# Changing a nanobody against rhamnose mutarotase

Target, rhamnose mutarotase from Dikarya (possibly a single domain): MATPHAKRICQIIKLKPEAADEYKKIHAEVWPSVLAALENAHIVDYSINHYPPLQLLIATMKYTGDDYEGDMKKVAEVC

Starting nanobody, numbered sequentially like the target: QVQLVESGGGLVQAGGSLRLSCAASRSNFRTYKIGWYRQAPGKQRELVADIFTARSTYYADSVKGRFTIARDNAKNTAYLQMNSLKPEDTAVYYCNAIHPLLPFLDLWGQGTQVTVSS

Predicted structure:
């Protein structure tokens, strides 16, 4: 019987300087609920880091579930 | 379950205008970056415009000065005003929403056809 295998995901997004204040506000408001939703969707080791000199957000995570599409629907429904 | 619904597409003559709408069925619409993409037959889907805040917008070079993206967070709706339309704008237009803290998770609508005749 095959065991589920993990996927590691890294994404990079540009964050324009004029959007930085709103981004920080959203981050402060929703981070706990985002983390809770990710835990329920089998996502661990989630981090999202802002590097202003290159205008980057860098998100990394590990997915340990076996129904990625179904788990991502759950995240989308609560976030 | 569908979370984004596009409308406003149709047939229009070159030089005409159309306004596309993207309606979301959720109360936290304001937290998302909303984008419009288009895909013509045989071509790759391309980003046309996006909006995070009223002052944080992007336009592809091919549409600058002709298209305007806007959002009304009270109505959970984003708009793409398309002026001075050209036959090259013919495509299926898709609405996209990306949560800024969950960039790997993006939501797509079903698309609306825009056809510009000469």
């Amino acid at each position: 019987m095959a065991t589920p295998h993990a996927k590691r995901i890294c994404q990079i997004i540009k964050l324009k300087p004029e959007a930085a204040d709103e981004y920080k506000k959203i981050h402060a408001e929703v981070w706990p609920s985002v983390l809770a939703a990710l835990e329920n969707a089998h996502i661990v080791d989630y981090s999202i880091n802002h590097y202003p000199p290159l205008q980057l957000l860098i998100a990394t995570m590990k997915y340990t579930g076996d129904d990625y599409e179904g788990d991502m629907k759950k995240v989308a429904e609560v976030c | 379950q569908v979370q984004l619904v596009e409308s406003g597409g149709g047939l229009v003559q070159a030089g005409g205008s159309l306004r596309l709408s993207c309606a979301a069925s959720r109360s936290n619409f304001r937290t998302y970056k909303i984008g419009w993409y288009r895909q013509a037959p045989g071509k790759q889907r391309e980003l046309v415009a996006d909006i995070f805040t009223a002052r944080s917008t992007y336009y592809a070079d091919s549409v600058k000065g002709r298209f305007t993206i806007a959002r009304d967070n009270a109505k959970n709706t984003a708009y793409l005003q398309m002026n001075s339309l050209k036959p090259e704008d013919t495509a299926v237009y898709y609405c996209n929403a990306i949560h800024p803290l969950l960039p790997f998770l993006d939501l797509w609508g079903q698309g609306t056809q825009v056809t510009v005749s000469s």

Nothing here is measured experimentally: all structures and binding effects are computational predictions.

## S56A and Y58D

With S56A and Y58D, both in CDR2, the predicted affinity for the target rises. Ser56 rests against the target's Ala19, and alanine keeps that contact while adding Glu18. Position 58 only grazes the target's Lys16, as tyrosine or aspartate. A small nonpolar group may suit the helix surface, and a negative charge the nearby lysine, but their contributions cannot be separated. This variant replaces the starting design as the reference, the best design so far.

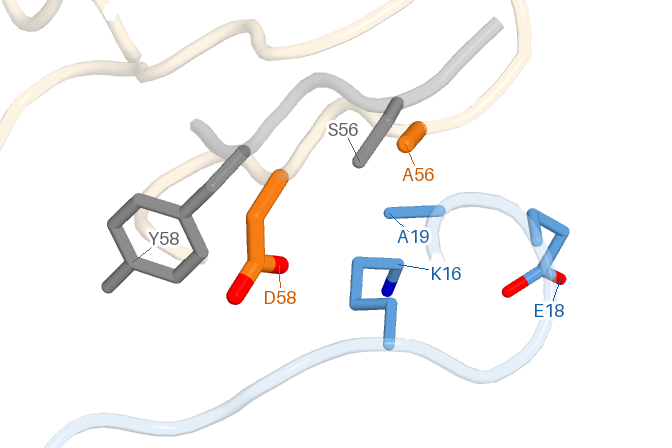
S56A and Y58D beside the target's Lys16, Glu18 and Ala19, with old side chains gray, new ones orange and target residues blue. Throughout, dashed lines are the polar contacts of just the one model drawn; only those that persist from model to model count as bonds in the text.

## R26F and R55H

In simulations of the complex, the variant with R26F and R55H is predicted to bind less favorably than the reference. Arg26 in CDR1 hydrogen-bonds to the target backbone at Ala76 and Glu77, whereas phenylalanine has no side-chain donor and finds no lasting contact. Position 55 stays at the fringe of the target's Glu18. The lost hydrogen bonds are a plausible cause, though neither change is tested alone. Both are dropped.

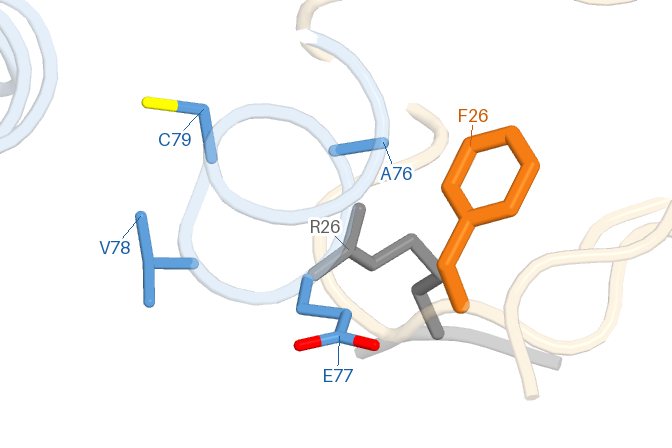
R26F near target residues Ala76, Glu77, Val78 and Cys79.

## A56R

For A56R, the computed comparison with the reference comes out far worse. Arginine gains a hydrogen bond to the backbone of the target's Glu18 but gives up alanine's contact with Ala19. Elsewhere, binder Phe52 loses the target's Leu15, and the salt bridge from binder Arg30 to Glu22 disappears. The long side chain may disturb the seating of the loop, at a cost its hydrogen bond cannot repay. Ala56 stays.

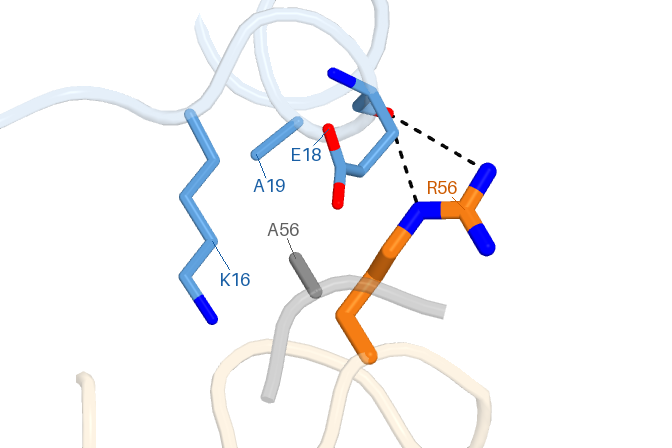
A56R with the target's Lys16, Glu18 and Ala19.

## F52K

Following F52K, the nanobody is predicted to bind more weakly. Phe52 in CDR2 lies on a largely nonpolar patch formed by the target's Leu15, Ala19, Tyr23 and Ile26. Lysine holds none of these contacts, probably because a flexible, charged chain is a poor substitute for a flat hydrophobic ring. The reference keeps phenylalanine.

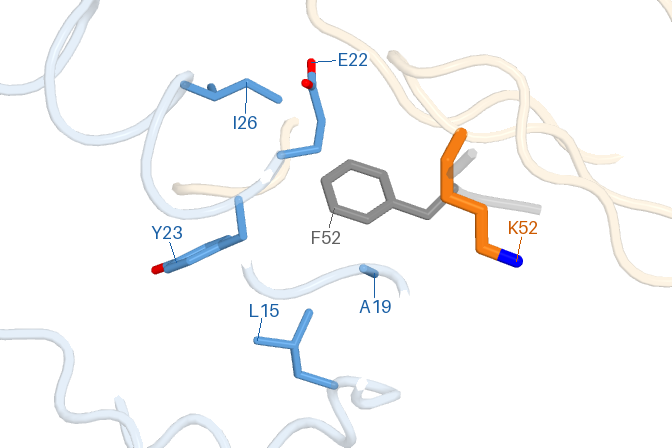
F52K beside target residues Leu15, Ala19, Glu22, Tyr23 and Ile26.

## T57M and L107V

The variant carrying T57M and L107V is modelled as engaging the target less strongly than the reference. Met57 gains a hydrogen bond to the target's Lys16, but through its backbone, which needs no methionine. In CDR3, Val107 loses leucine's faint contact with the target's Ala76, and binder Arg26 also loses its hydrogen bond there. These shifts do not single out a cause, and neither change is kept.

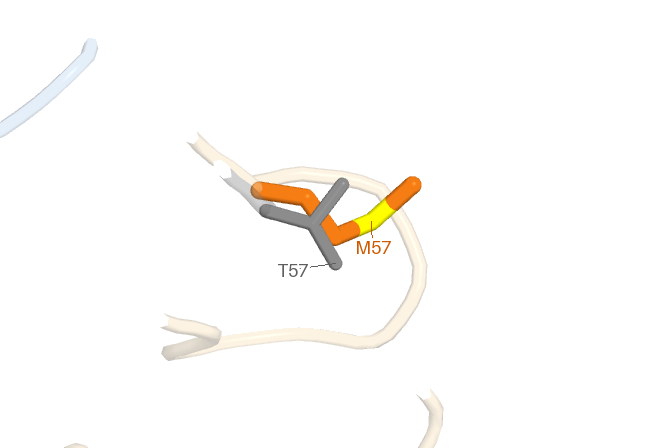
T57M, with no target residue near enough to be drawn.

## T31D

With T31D, the computed affinity rises. This CDR1 position touches the target's Ile26 both before and after, and the only new contact is elsewhere, between binder Ala56 and the target's Lys16. Aspartate forms no salt bridge, so the contacts leave the gain largely unexplained. T31D joins the reference.

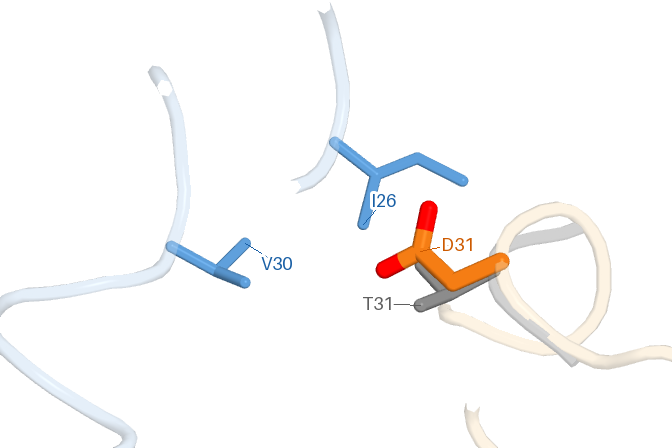
T31D near the target's Ile26 and Val30.

## I98T

In simulations, the I98T variant is computed to bind less favorably than the reference. Ile98 in CDR3 just brushes the target's Ile13, and the smaller, more polar threonine has no stable contact. Several CDR2 contacts also lapse, including that of Phe52 with the target's Leu15. Isoleucine may therefore help support the binding loops, and it is retained.

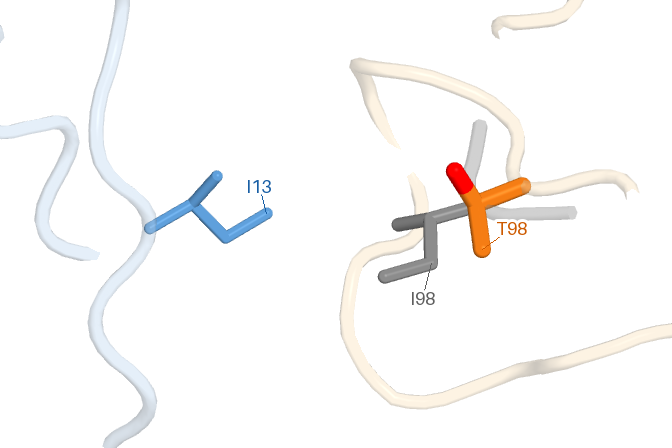
I98T beside the target's Ile13.

## F104E

Set against the reference, F104E is predicted to be far worse. Phe104 in CDR3 sits among the target's Gln11, Ile43, Tyr46, Met61 and Met72, while glutamate keeps only Gln11 and Met61. The likely penalty is both lost hydrophobic contact and the cost of drawing a charge out of water into mostly nonpolar surroundings. The change is discarded.

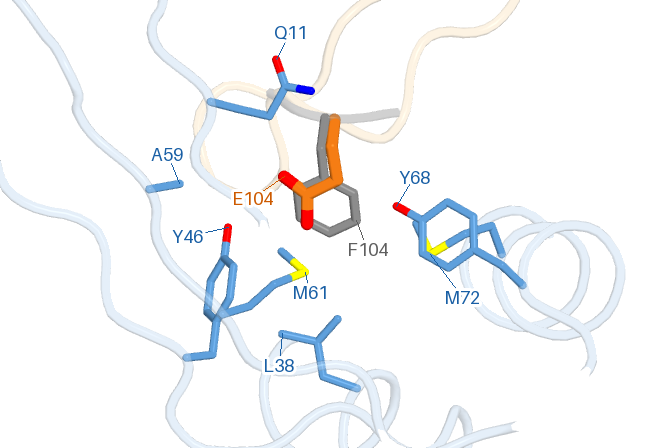
F104E among target residues including Gln11, Tyr46, Met61 and Met72.

## F104M

Following F104M, the nanobody is expected to bind about as strongly as before. Methionine preserves contact with the target's Tyr46, Met61 and Met72, reaches Leu38 in place of Ile43, and makes a backbone hydrogen bond to Gln11. This suggests that the site needs adaptable hydrophobic bulk more than aromaticity. With no clear gain, the reference keeps Phe104.

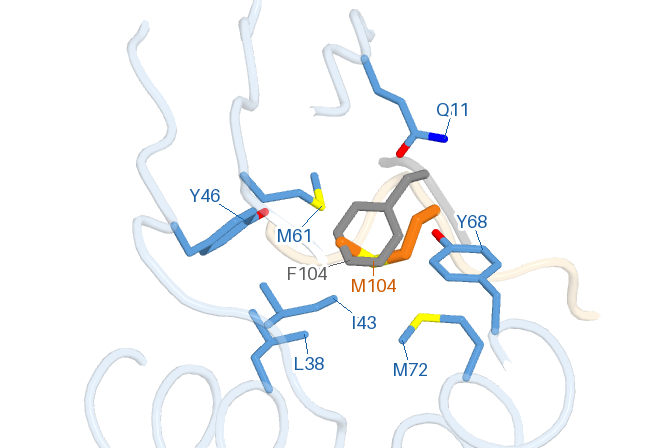
F104M with the target's Gln11, Leu38, Ile43, Tyr46, Met61 and Met72.

## D31V and P103L

The modelled variant with D31V and P103L engages the target less strongly than the reference. Val31 touches the target's Ile26, as aspartate does. In CDR3, Leu103 keeps proline's contacts with the target's Gln11, Ile13, Ile48 and Ala59, adding Leu57 and a backbone hydrogen bond to Tyr46. The added contacts do not explain the decline, which could reflect the loss of aspartate, of proline's rigidity, or of both. Neither change is carried forward.

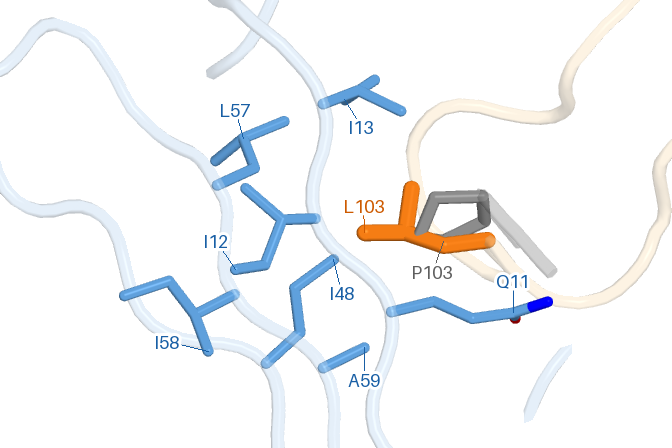
P103L beside target residues including Gln11, Ile13, Ile48, Leu57 and Ala59.

## L102N

With L102N, the predicted affinity falls sharply. Leu102 in CDR3 nestles against the target's Val34, Leu38, Val75 and Cys79, all of which asparagine merely skims. The hydrogen bonds from binder Arg26 and Tyr32 to the target's Glu77 and Cys79 also vanish. A polar amide seems ill suited to this hydrophobic site, and the disturbance appears to spread to CDR1. Leu102 stays.

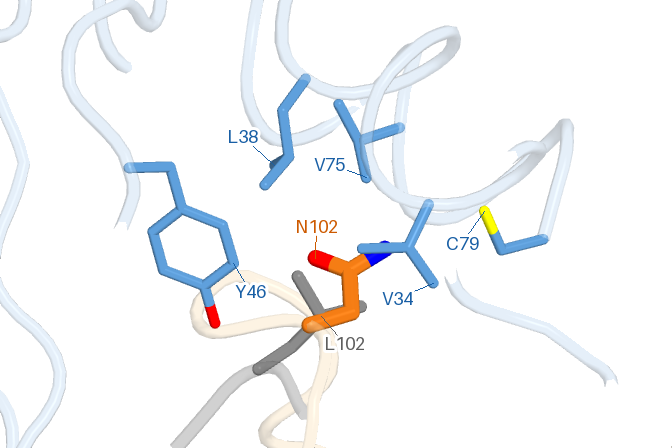
L102N among the target's Val34, Leu38, Tyr46, Val75 and Cys79.

## F52L and I98L

In simulations, the variant with F52L and I98L is predicted to bind far less favorably than the reference. Leu52 keeps the target's Ile26 and meets Glu22, but loses Leu15, Ala19 and Tyr23. Leu98, like isoleucine, only grazes the target's Ile13. Hydrophobicity alone may not replace the ring's breadth at position 52, although I98L could share the responsibility. The reference is unchanged.

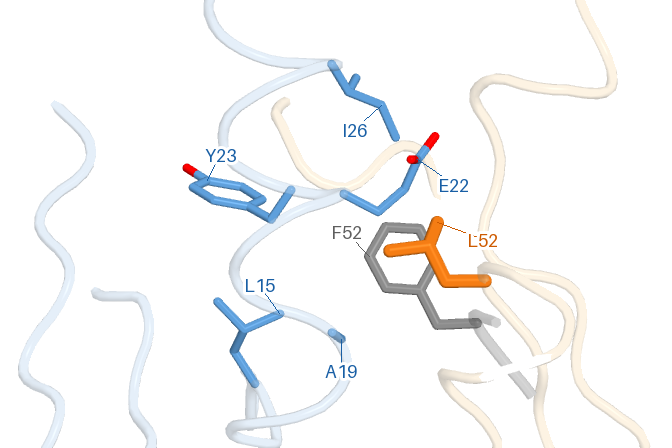
F52L with target residues Leu15, Ala19, Glu22, Tyr23 and Ile26.

## P100V

The calculation places P100V ahead of the reference. Proline and valine both rest against the target's Tyr23, so the differences lie beyond this CDR3 position. Binder Val2 and Thr53 gain contact with the target's Ala76 and Ala19, and Thr57 forms a backbone hydrogen bond to Lys16, while other contacts, including Asp31 with the target's Ile26, lapse. Valine may let the loop settle differently while staying nonpolar. P100V enters the reference.

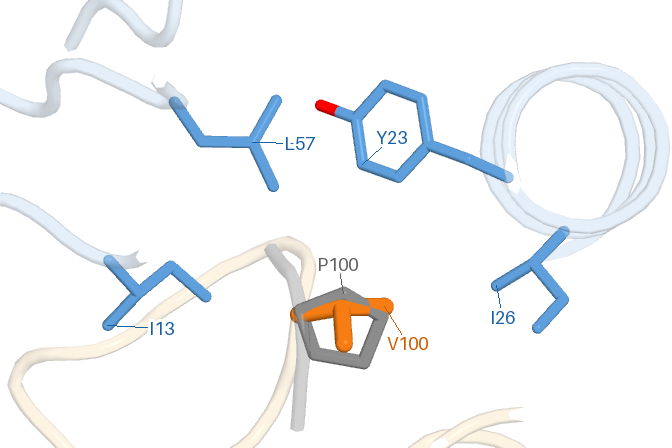
P100V near the target's Ile13, Tyr23, Ile26 and Leu57.

## A56S and L101F

Following A56S and L101F, the predicted binding weakens. Serine has a looser hold than alanine on the target's Lys16 and Ala19. Leu101 in CDR3 fits among the target's Tyr23, Ile26, His27, Val30, Trp31 and Val34, with a backbone hydrogen bond to Tyr46, and phenylalanine keeps all of this except Val34. The ring thus reaches nothing new, but the decline could stem from either change. Both are set aside.

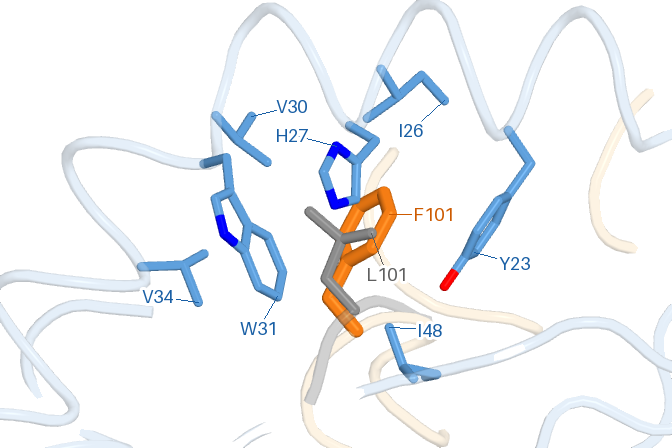
L101F among target residues including Tyr23, Ile26, His27, Val30, Trp31 and Val34.

## K33R and P103F

The variant with K33R and P103F is computed to engage the target less strongly than the reference. Lys33 in CDR1 hydrogen-bonds to the backbone of the target's Lys14, whereas arginine, despite its equal charge, finds no steady partner. Phe103 spreads across the target's strands to Ile12, Leu57 and Ile58 but loses Ile48. As with leucine, a larger residue here is part of a variant predicted to be weaker, though again it is not tested alone. Neither change is kept.

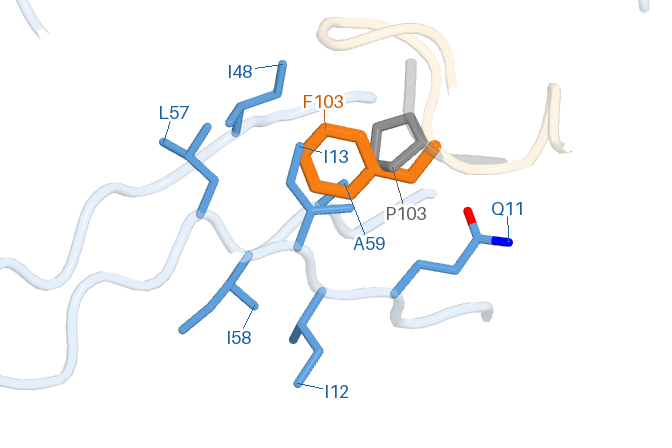
P103F with the target's Gln11, Ile12, Ile13, Ile48, Leu57, Ile58 and Ala59.

## A56V and F104I

With A56V and F104I, the modelled affinity falls. Val56 keeps the target's Lys16 and Ala19 and adds Glu18. Ile104 retains the target's Gln11 and Met61 and picks up Met72, but loses Ile9, Cys10, Tyr46, Ala59 and Thr60, which phenylalanine covers in the current reference. Branched isoleucine may lack the reach of phenylalanine or methionine, although extra bulk at position 56 could also matter. The pair is dropped.

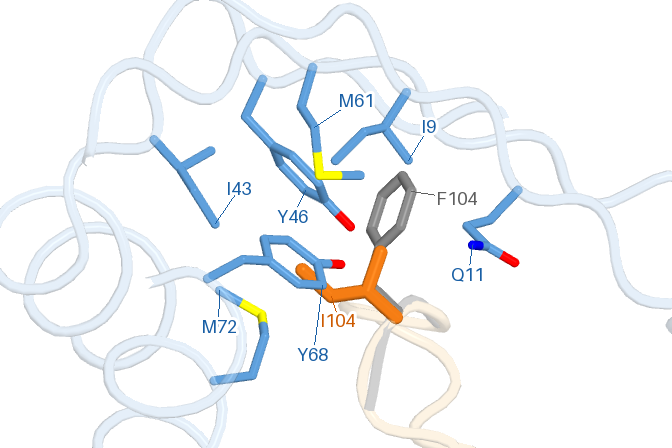
F104I beside target residues including Ile9, Gln11, Tyr46, Met61 and Met72.

## F52Y

In simulations, the F52Y variant is computed to bind much less favorably than the reference. Tyrosine gains a hydrogen bond to the backbone of the target's Lys14 and keeps Leu15 and Ala19, but loses Glu22, Tyr23 and Ile26. Accommodating the hydroxyl may draw the ring away from the helix. Like lysine and leucine, tyrosine covers less of this patch than phenylalanine, which stays.

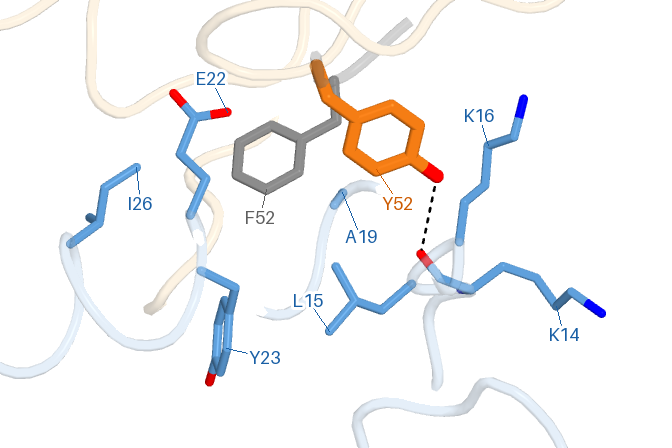
F52Y with the target's Lys14, Leu15, Lys16, Ala19, Glu22, Tyr23 and Ile26.

## L105E

For L105E, the prediction is worse than for the reference. Leu105 in CDR3 lies along the target's C-terminal helix at Met72, Val75 and Ala76, while glutamate keeps only a glancing contact with Met72. This nonpolar face probably offers a carboxylate nothing in return for the water it sheds. Leucine is retained.

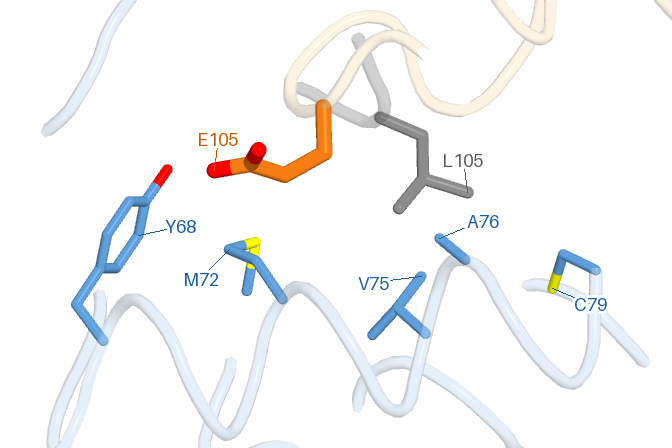
L105E near target residues Tyr68, Met72, Val75, Ala76 and Cys79.

## The resulting design

The best design overall combines T31D, S56A, Y58D and P100V. It is predicted to bind far better than the starting nanobody, with a confidently modelled interface.

Final sequence: QVQLVESGGGLVQAGGSLRLSCAASRSNFRDYKIGWYRQAPGKQRELVADIFTARATDYADSVKGRFTIARDNAKNTAYLQMNSLKPEDTAVYYCNAIHVLLPFLDLWGQGTQVTVSS

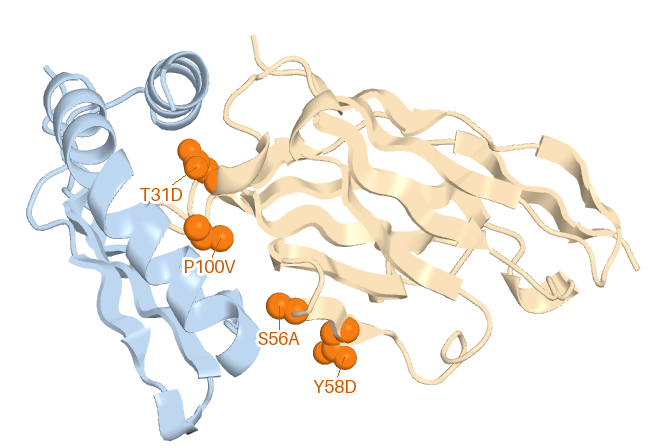
The whole final complex, with the target pale blue, the binder pale orange and the side chains that differ from the start as orange spheres.

## What the target asks of a binder

The predictions favor a hydrophobic CDR3, with Val100 against the target's Tyr23 and leucines at binder positions 101, 102 and 105 against its helices. Pro103 and a long or broad nonpolar residue at 104, phenylalanine or methionine, cover the target's strands. In CDR2, phenylalanine at 52 is preferred over every replacement tried, and compact alanine appears to suit position 56.

Around this core, the favored design keeps Ile98 and uses CDR1 residues Arg26, Asn28, Tyr32 and Lys33 to hydrogen-bond to the target backbone. It also carries Asp31, whose advantage the contacts do not explain, and Asp58, which is tested only together with Ala56.

The predictions argue against an amide at 102, a negative charge at 104 or 105, and arginine at 56. They also caution against trading nonpolar contact for an extra hydrogen bond, as in A56R and F52Y, both of which are computed to bind far more weakly.